Designing an antibody against an Acinetobacter DUF1364 protein

How does an antibody grip a surface that is partly greasy, partly charged and partly bare backbone? This site on a DUF1364 domain-containing protein from Acinetobacter sets helices bearing hydrophobic and basic side chains beside a polar, acidic loop. Any polar group the antibody covers gives up water and needs something in return.

All structures and binding effects here are computed, not measured.

Target: MSKAERISEHLRQFAKHQPCTLRLPGVCSDDAQHETTVMCHLSIGMRGVGMKVNDLFSIHACHTCHDALDRRRGDIEIDEGDVLKALCRTLELRMRAGLIQVKGMPQ

Starting antibody Fv: VH: EVKLEESGGGLVQPGGSMKLSCAASGFLLMVVWMDWVRQSPEKGLEWVAEIKLKINNYATNYAESVKGRFTISRDDSRSVVYLQMNNLKPEDTGIYYCTGNGYEYWGQGTTLTVSS VL: DIVLTQSPASLAVSLGQRATISCRASESLYSSRVNYLNWFQQKAGQPPKFLIYAASLLQSGVPARFSGSGSGTDFSLIIHPVEEDDTAVYFCQQKLRYPWTFGGGTKLEIK

Predicted starting complex, target first:
């Protein structure tokens, strides 16, 4: 149950070749080809007792931004504002791609 | 299970035309970049064409050797990618693979032979 | 076009040993902190299988005995330890700029 609900293949597939949305200054290696972009799950306090983690709580990150977020190494600090912007940018990309639609709104 | 299945290959005279189809299943085609790659004993592996997503205005790119003669297209509602090939030359002979999601998915290929 | 030259054209390696396949590019593939070099495996009668991207990043599901190294113009695919199932032709590909070009391939046989 929990494995299938934590990962959506469509969201993972879509992330390939999409822009890095995290864009950490001095860290980001993203370019016009987006060769290393992957879906990166956010582990910030979104799980509660009895709550399921939605795969939508993820961003698109190039490999250097992904590594920085996972490792939190010494001289690299991750601004929560950058993560929030990444989530918003990723949400917008998913909506434009048709992976997310608001029911009842004209398309 | 992801599956890509090419069809439409065969024997054709120089100057002729052929349309290849690639049927996709087990994934959502509309969120995946798609490419055609061909292979021959003489030239090895050769990238042919790519087509991007609706959010990229279905942008396409072609190898110089096929530009102006080949057209890649997609029908996301039917989960099919096409390669229209016009003014075929003997040099276009080979196995044509449909591939997607940054080369993660590959079909088994369809053979095109351009010969008189 | 960026030309990729693979060497050797073929090699035979004993089971359990190390195989090293080289790819040299006609110009640097390094840009924006990325080396734009992919590796593929192709077994007889099958389509290519994606192994490595960005010179050293393993594609999902690829065994850790495959690794990639190199930067700029000189790259290597390393298989250690080699297994019987590794008999195939291996191709490099550059993704720095259009057209995406491939190397000529290296045939690996297990003794």
């Amino acid at each position: 149950m929990s494995k299938a609900e934590r990962i959506s293949e469509h969201l993972r597939q879509f992330a390939k070749h999409q822009p890095c949305t995290l864009r950490l200054p001095g860290v980001c290696s993203d370019d016009a080809q987006h060769e290393t972009t992957v879906m990166c799950h956010l582990s910030i306090g979104m799980r509660g007792v009895g709550m399921k983690v939605n795969d939508l709580f993820s961003i698109h990150a190039c490999h250097t931004c992904h590594d920085a977020l996972d490792r939190r190494r010494g001289d690299i600090e991750i601004d929560e504002g950058d993560v929030l912007k990444a989530l918003c940018r990723t949400l917008e990309l998913r909506m434009r791609a048709g992976l997310i639609q608001v029911k009842g709104m004209p398309q | 299970e992801v599956k890509l299945e090419e069809s439409g290959g065969g024997l054709v005279q120089p100057g002729g035309s052929m349309k290849l189809s690639c049927a996709a299943s087990g994934f959502l085609l509309m969120v995946v970049w798609m490419d055609w790659v061909r292979q021959s004993p003489e030239k090895g592996l050769e990238w042919v064409a790519e087509i991007k997503l609706k959010i990229n205005n279905y942008a396409t790119n072609y190898a110089e050797s096929v530009k102006g003669r080949f057209t890649i297209s997609r029908d996301d509602s039917r989960s099919v990618v096409y390669l229209q090939m016009n003014n075929l030359k003997p040099e276009d002979t080979g196995i044509y693979y449909c591939t997607g999601n940054g080369y993660e998915y590959w079909g088994q290929g369809t053979t095109l032979t351009v010969s008189s | 076009d960026i030309v990729l030259t693979q060497s050797p054209a073929s090699l035979a390696v004993s089971l359990g040993q190390r195989a090293t396949i080289s790819c040299r590019a006609s110009e640097s593939l390094y840009s924006s902190r990325v080396n734009y070099l992919n590796w593929f495996q192709q077994k007889a009668g099958q389509p290519p299988k994606f192994l490595i991207y960005a010179a050293s990043l393993l594609q999902s599901g690829v065994p850790a005995r495959f690794s990639g190294s190199g930067s700029g113009t000189d790259f290597s695919l390393i298989i250690h330890p080699v297994e019987e199932d590794d008999t195939a032709v291996y191709f490099c590909q550059q993704k720095l700029r259009y057209p995406w070009t491939f190397g000529g391939g290296t045939k690996l046989e297990i003794k």

Numbering runs sequentially along each chain, without a standard antibody scheme. Each mutant is made from, and compared with, the best design so far, called the working design.

1. Light-chain V34 only grazes target S29 and H63. Does V34I strengthen, weaken or preserve binding? Result: Preserves it, by this estimate. Isoleucine rests against target S29, T36 and H63, but the extra contact brings no clear benefit, so valine stays.

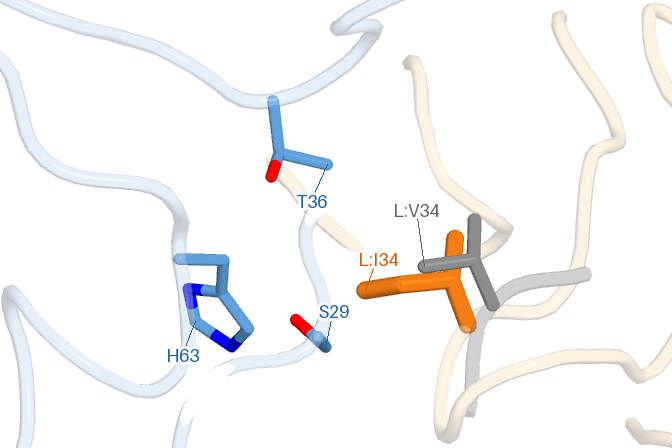
Light-chain V34I, with the old side chain in gray, the new one in orange, and target S29, T36 and H63 in blue. The close-ups each come from a single predicted structure, whose polar contacts are dashed; the description keeps to bonds found in a majority of the models.

2. Heavy-chain N101 lies against target Q13 and K16. Light-chain S32 brushes target S29 and D31, and light-chain Q59 brushes K16. How does heavy-chain N101E with light-chain S32R/Q59A affect complex formation? Result: It is predicted to be strongly disfavoured. No reliable bound arrangement emerges. The new charges may be poorly placed, but no single substitution can be blamed.

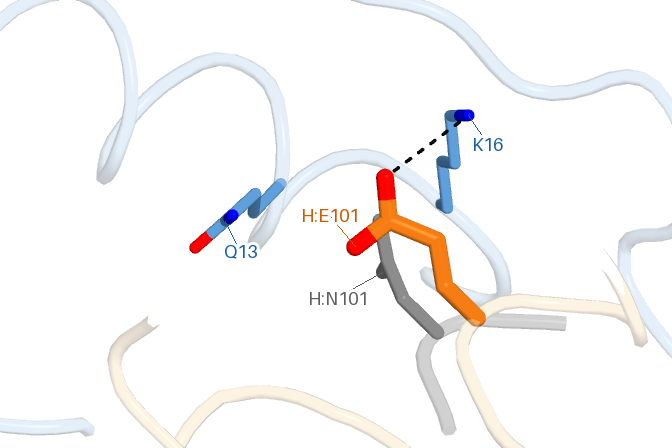
Heavy-chain N101E beside target Q13 and K16.

3. Light-chain R33 hydrogen-bonds to the backbone of target C28 and leans on S29, while light-chain Q59 and Y98 skim target K16 and Q33, respectively. Does R33V/Q59I/Y98R improve, impair or maintain binding? Result: Likely impairs it severely. The antibody cannot be placed with confidence, leaving no contacts to explain why.

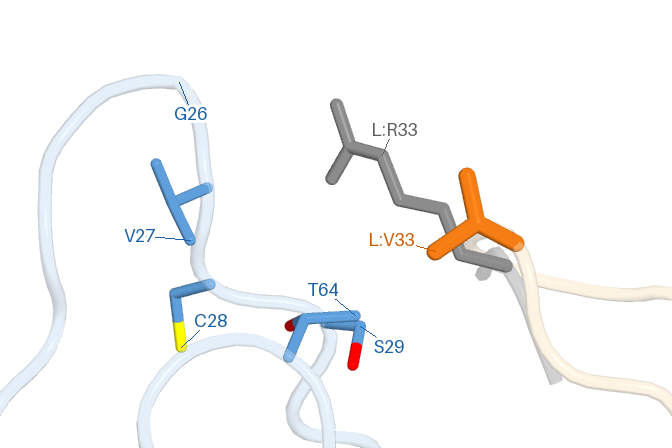
Light-chain R33V with target G26, V27, C28, S29 and T64.

4. Heavy-chain L28 contacts target H10, heavy-chain G102 just reaches target K16 and H17, and light-chain K95 forms a salt bridge with target E35. Is binding impaired by heavy-chain L28Q/G102M with light-chain K95Q? Result: Yes, greatly, in the prediction. No convincing complex forms. Neutral glutamine cannot keep the salt bridge, a plausible cost, though the other substitutions may matter as much.

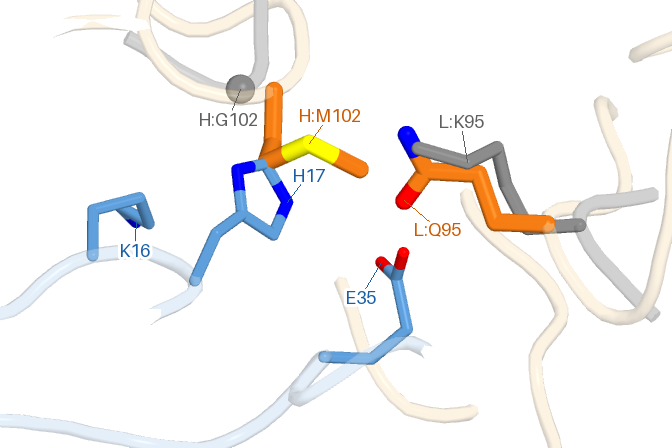
Light-chain K95Q and heavy-chain G102M, overlaid on the earlier design's pose, with target K16, H17 and E35.

5. Heavy-chain M30 touches target G98, heavy-chain V31 meets target F14 and L99, and heavy-chain I55 sits against target F14, R96 and A97. Should we expect M30I/V31I/I55K to boost binding? Result: No, expect a steep decline. The binding geometry becomes uncertain. A lysine beside hydrophobic F14 and positive R96 is a reasonable suspect, but its effect is not isolated.

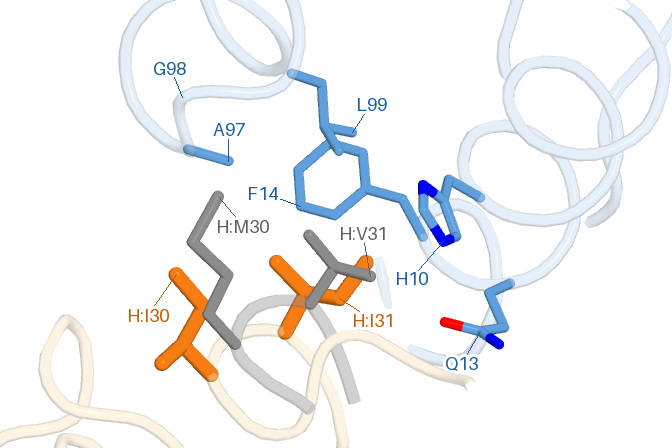
Heavy-chain M30I/V31I near target F14, G98 and L99.

6. Heavy-chain I55 covers target F14, R96 and A97. Light-chain framework residue Y53 rests on target T36, which light-chain A54 hardly reaches. What happens with heavy-chain I55L and light-chain Y53N/A54L? Result: Predicted binding is roughly unchanged. L55 keeps the same partners, while N53 loses steady contact and L54 takes over at T36, perhaps compensating. None is kept.

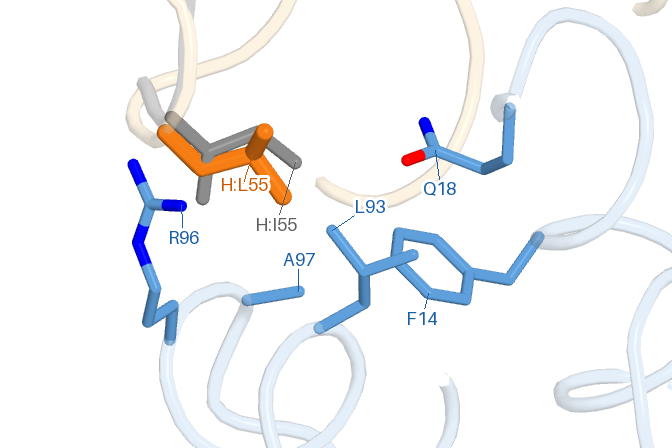
Heavy-chain I55L near target F14, R96 and A97.

7. Light-chain A54, in CDR-L2, makes only glancing contact with target T36. Does A54S strengthen, weaken or preserve binding? Result: Weakens it, by this estimate. Serine touches T36 just as lightly, so the contacts do not explain the drop. Its hydroxyl may lose water without finding a partner.

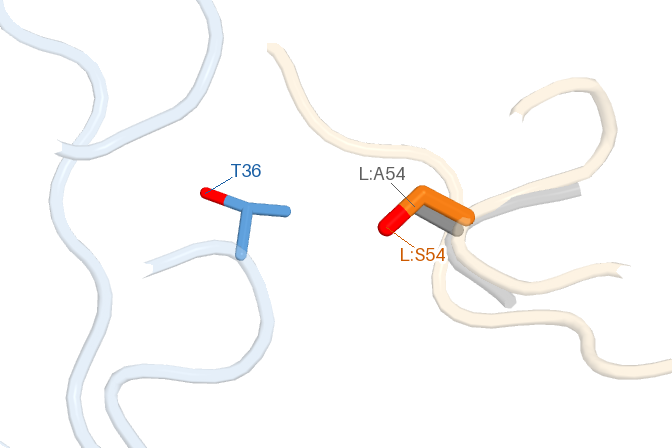
Light-chain A54S beside target T36.

8. Heavy-chain V32, in CDR-H1, skims target Q13. What does V32I do to complex formation? Result: It is predicted to be essentially unaffected. Isoleucine settles against Q13, and heavy-chain Y105 gains a hydrogen bond to target R12. These additions appear to be worth little, and valine stays.

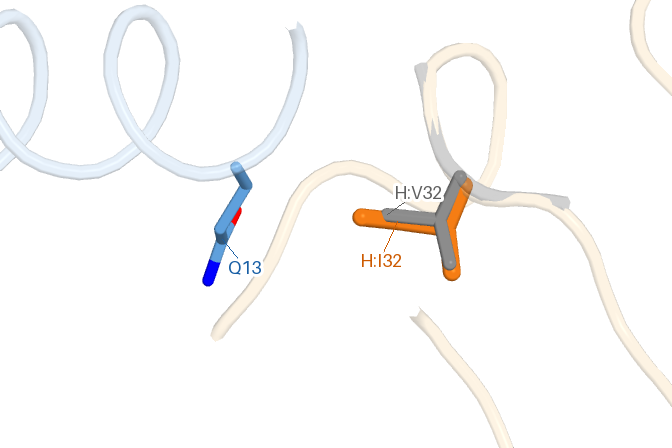
Heavy-chain V32I beside target Q13.

9. Heavy-chain F27 grazes target Q13, heavy-chain V31 contacts target F14 and L99, and heavy-chain L53 also meets F14. Does F27Y/V31A/L53F improve, impair or maintain binding? Result: Likely maintains it. A31 loses steady contact, F53 stays on F14, and Y27 reaches target M1 and R6 and makes a backbone hydrogen bond with Q13. Heavy-chain Y105 adds hydrogen bonds to target E9 and R12. Gains may offset losses, and the working design stands.

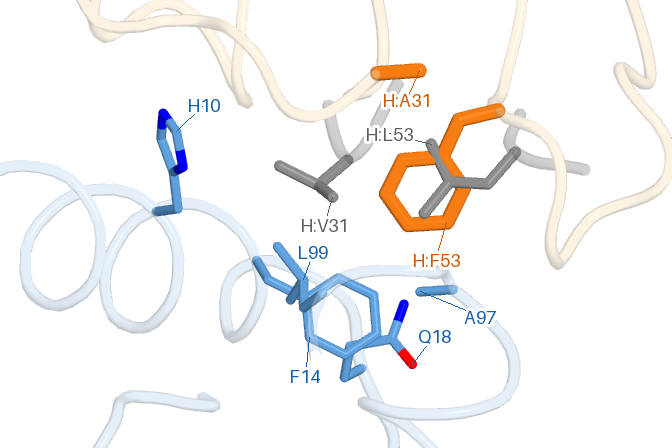
Heavy-chain V31A/L53F around target F14 and L99.

10. Light-chain R33 touches target S29 and hydrogen-bonds to the C28 backbone. Is binding impaired by R33M? Result: No, it is predicted to be preserved. Methionine keeps the S29 contact without the hydrogen bond, suggesting that a long side chain suffices even without charge. With nothing gained, arginine stays.

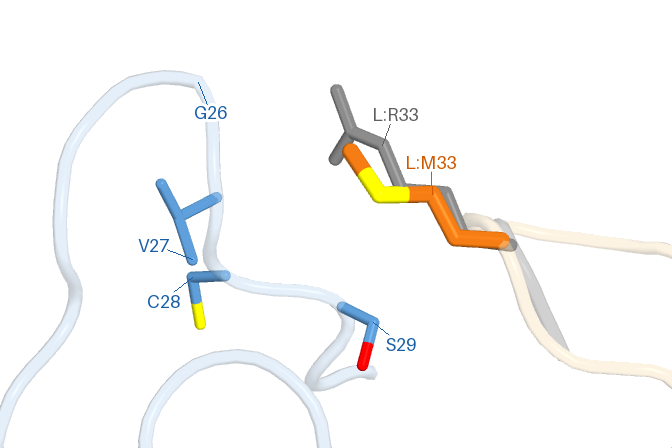
Light-chain R33M with target G26, V27, C28 and S29.

11. Light-chain Y36, in CDR-L1, hydrogen-bonds to target D31 and lies against D31 and E35. Should we expect Y36M to boost binding? Result: Yes, a boost is predicted. Methionine gives up the hydrogen bond but contacts target Q33 as well as D31 and E35. Light-chain S32 and V34 also settle onto target D31 and S29, respectively. A flexible side chain may fit this loop better than a rigid ring. Y36M joins the working design.

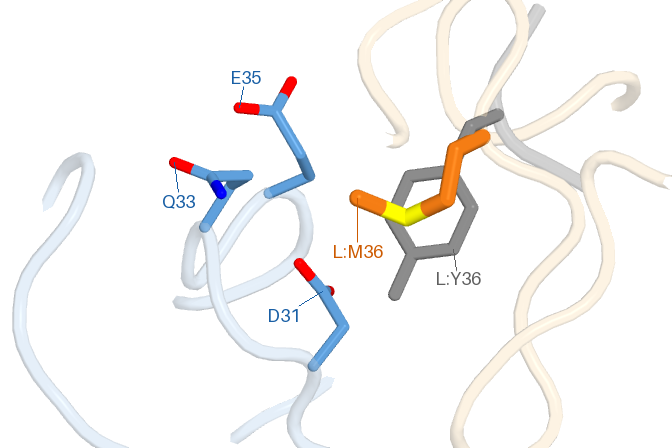
Light-chain Y36M with target D31, Q33 and E35.

12. Light-chain N38 scarcely contacts target E35. What happens if we go with N38K? Result: Very little changes in predicted binding. The new lysine forms a salt bridge with E35, but light-chain K95 loses its own, and heavy-chain E104 loses one with target R12. This looks like an exchange of partners with no net gain, and it is not kept.

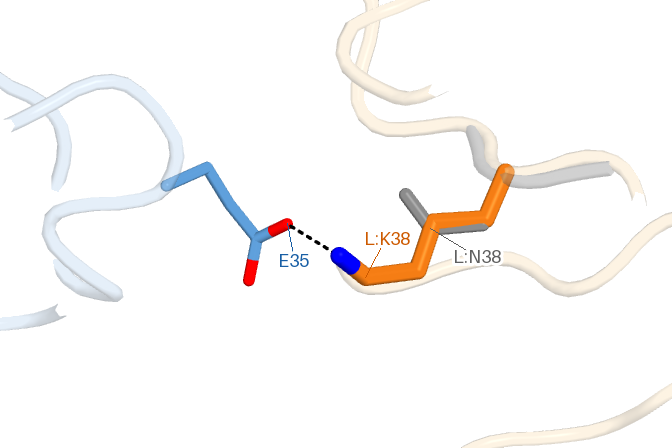
Light-chain N38K beside target E35.

13. Heavy-chain M30 rests on target G98, heavy-chain N101 now only brushes target R12, Q13 and K16, and light-chain S32 contacts target D31. Does heavy-chain M30R/N101G with light-chain S32N strengthen, weaken or preserve binding? Result: Strengthens it, by this estimate. R30 hydrogen-bonds to the backbone of target A97 and G98. N32 does likewise with target D30 and touches S29, while G101 merely grazes K16. The bonds to backbone plausibly help, although the credit cannot be divided. All three substitutions carry forward.

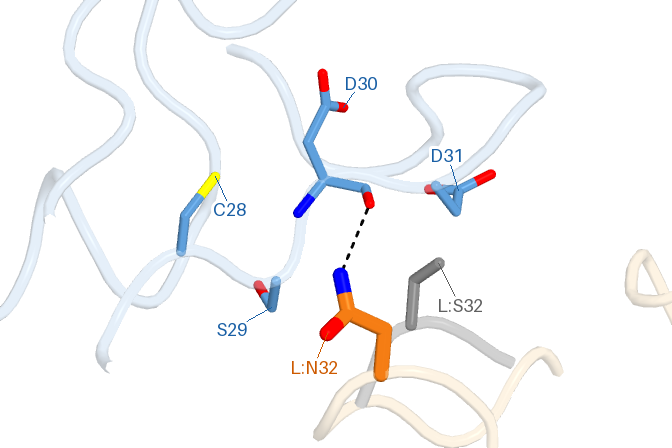
Light-chain S32N with target C28, S29, D30 and D31.

14. Heavy-chain G101, in CDR-H3, is just within reach of target K16. How does G101D affect complex formation? Result: It is predicted to be disfavoured. Aspartate presses against K16 and forms a salt bridge with it, while heavy-chain E104 loses a bridge to target R12. The new pair may not repay the cost of dehydrating a charge and restricting the loop. Glycine stays.

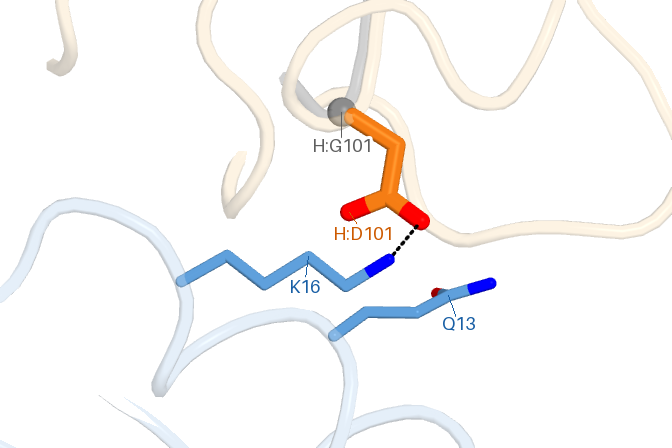
Heavy-chain G101D beside target Q13 and K16.

15. Its neighbour, heavy-chain G102, lightly touches target H17. Does G102K improve, impair or maintain binding? Result: Likely improves it, according to the prediction. Lysine lies along target K16 and H17 and hydrogen-bonds to the backbone of K16, Q33 and H34. Heavy-chain V31 and W33 also gain backbone hydrogen bonds with H17. Lysine's length probably lets its amino group reach carbonyl oxygens on both helix and loop. G102K enters the working design.

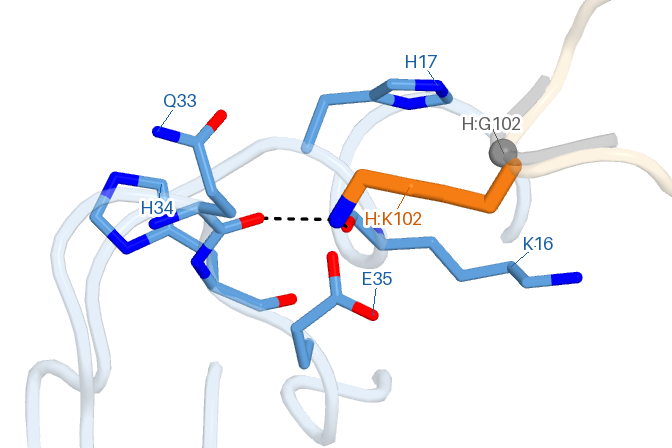
Heavy-chain G102K with target K16, H17, Q33, H34 and E35.

16. Heavy-chain V31 contacts target F14 and L99 and shares a backbone hydrogen bond with H17. Is binding impaired by V31I? Result: No, modelled binding is preserved. Isoleucine keeps both hydrophobic partners and adds target H10, but the hydrogen bond disappears. The trade seems even, so valine remains.

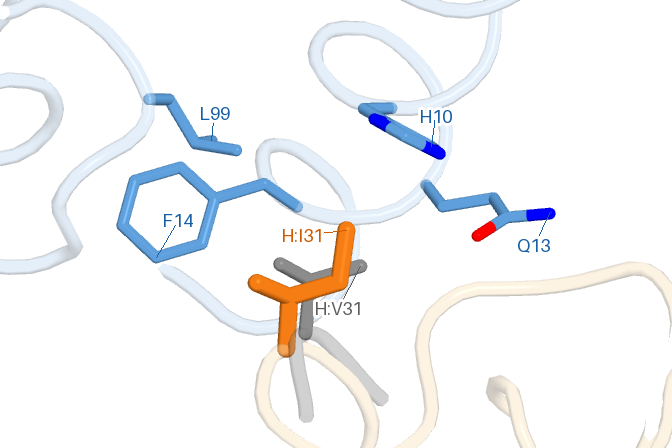
Heavy-chain V31I with target H10, Q13, F14 and L99.

17. Heavy-chain F27 has only marginal contact with target Q13. Should we expect F27S to boost binding? Result: No, expect about the same. Serine makes backbone and side-chain hydrogen bonds with target H10, and heavy-chain L28 gains contact with target E9 and Q13. Heavy-chain R30, however, loses its bond to target G98, possibly cancelling the benefit. Phenylalanine stays.

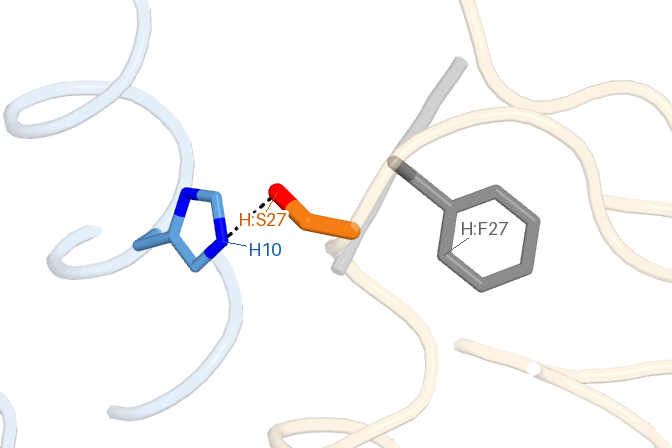
Heavy-chain F27S beside target H10, with the old binder overlaid on the new pose.

18. Heavy-chain G101 now skims target K16 and H17. What happens if we go with G101L? Result: Predicted binding gets weaker. Leucine lies against target Q13 and K16, but heavy-chain K102 trades its bonds to the backbone of target K16 and H34 for a salt bridge with E35. Heavy-chain K52 also loses its hydrogen bond to target Q33. Since aspartate also does worse here, the loop may need glycine's small size or flexibility.

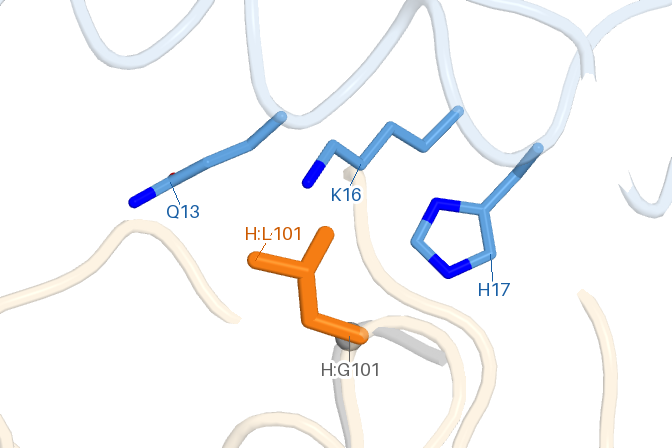
Heavy-chain G101L with target Q13, K16 and H17.

The best design overall is mutant 15, carrying heavy-chain M30R/N101G/G102K and light-chain S32N/Y36M. It is predicted to bind far better than the starting antibody, and its interface is modelled with confidence.

Final design: VH: EVKLEESGGGLVQPGGSMKLSCAASGFLLRVVWMDWVRQSPEKGLEWVAEIKLKINNYATNYAESVKGRFTISRDDSRSVVYLQMNNLKPEDTGIYYCTGGKYEYWGQGTTLTVSS VL: DIVLTQSPASLAVSLGQRATISCRASESLYSNRVNMLNWFQQKAGQPPKFLIYAASLLQSGVPARFSGSGSGTDFSLIIHPVEEDDTAVYFCQQKLRYPWTFGGGTKLEIK

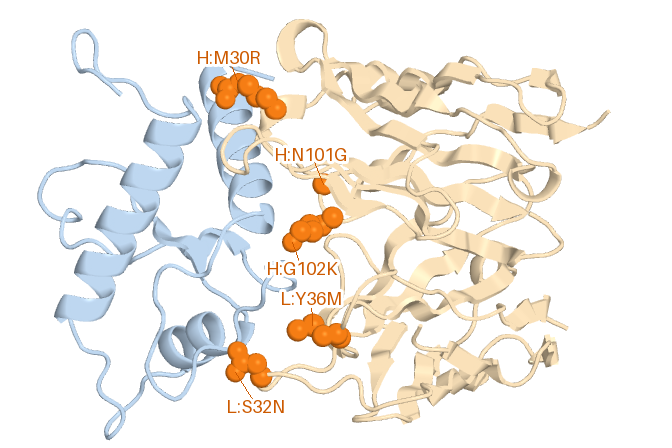
The whole final complex, with the target in pale blue, the binder in pale orange, and side chains that differ from the start as orange spheres.

So what does this target want? The predictions favour side chains that hydrogen-bond to its backbone. The clearest case is lysine at heavy-chain 102, reaching target K16, Q33 and H34. Arginine at heavy-chain 30 and asparagine at light-chain 32 follow the same theme, though their benefit is seen only jointly, together with glycine at heavy-chain 101.

Around target F14, the favoured design keeps hydrophobic residues at heavy-chain 31, 53 and 55, with some latitude in size, and heavy-chain W33 spans target H17, Q33 and H34. Along the acidic loop, the predictions prefer flexible methionine to tyrosine at light-chain 36, and retain a lysine, light-chain K95, paired with target E35. Light-chain 33 accepts either arginine or methionine.

The predictions argue against aspartate or leucine at heavy-chain 101 and serine at light-chain 54. More tentatively, since these come only in combinations, they discourage placing a charge at heavy-chain 55 or leaving target E35 without a partner. An added contact or salt bridge is no guarantee of better predicted binding, especially when it displaces bonds the interface already has.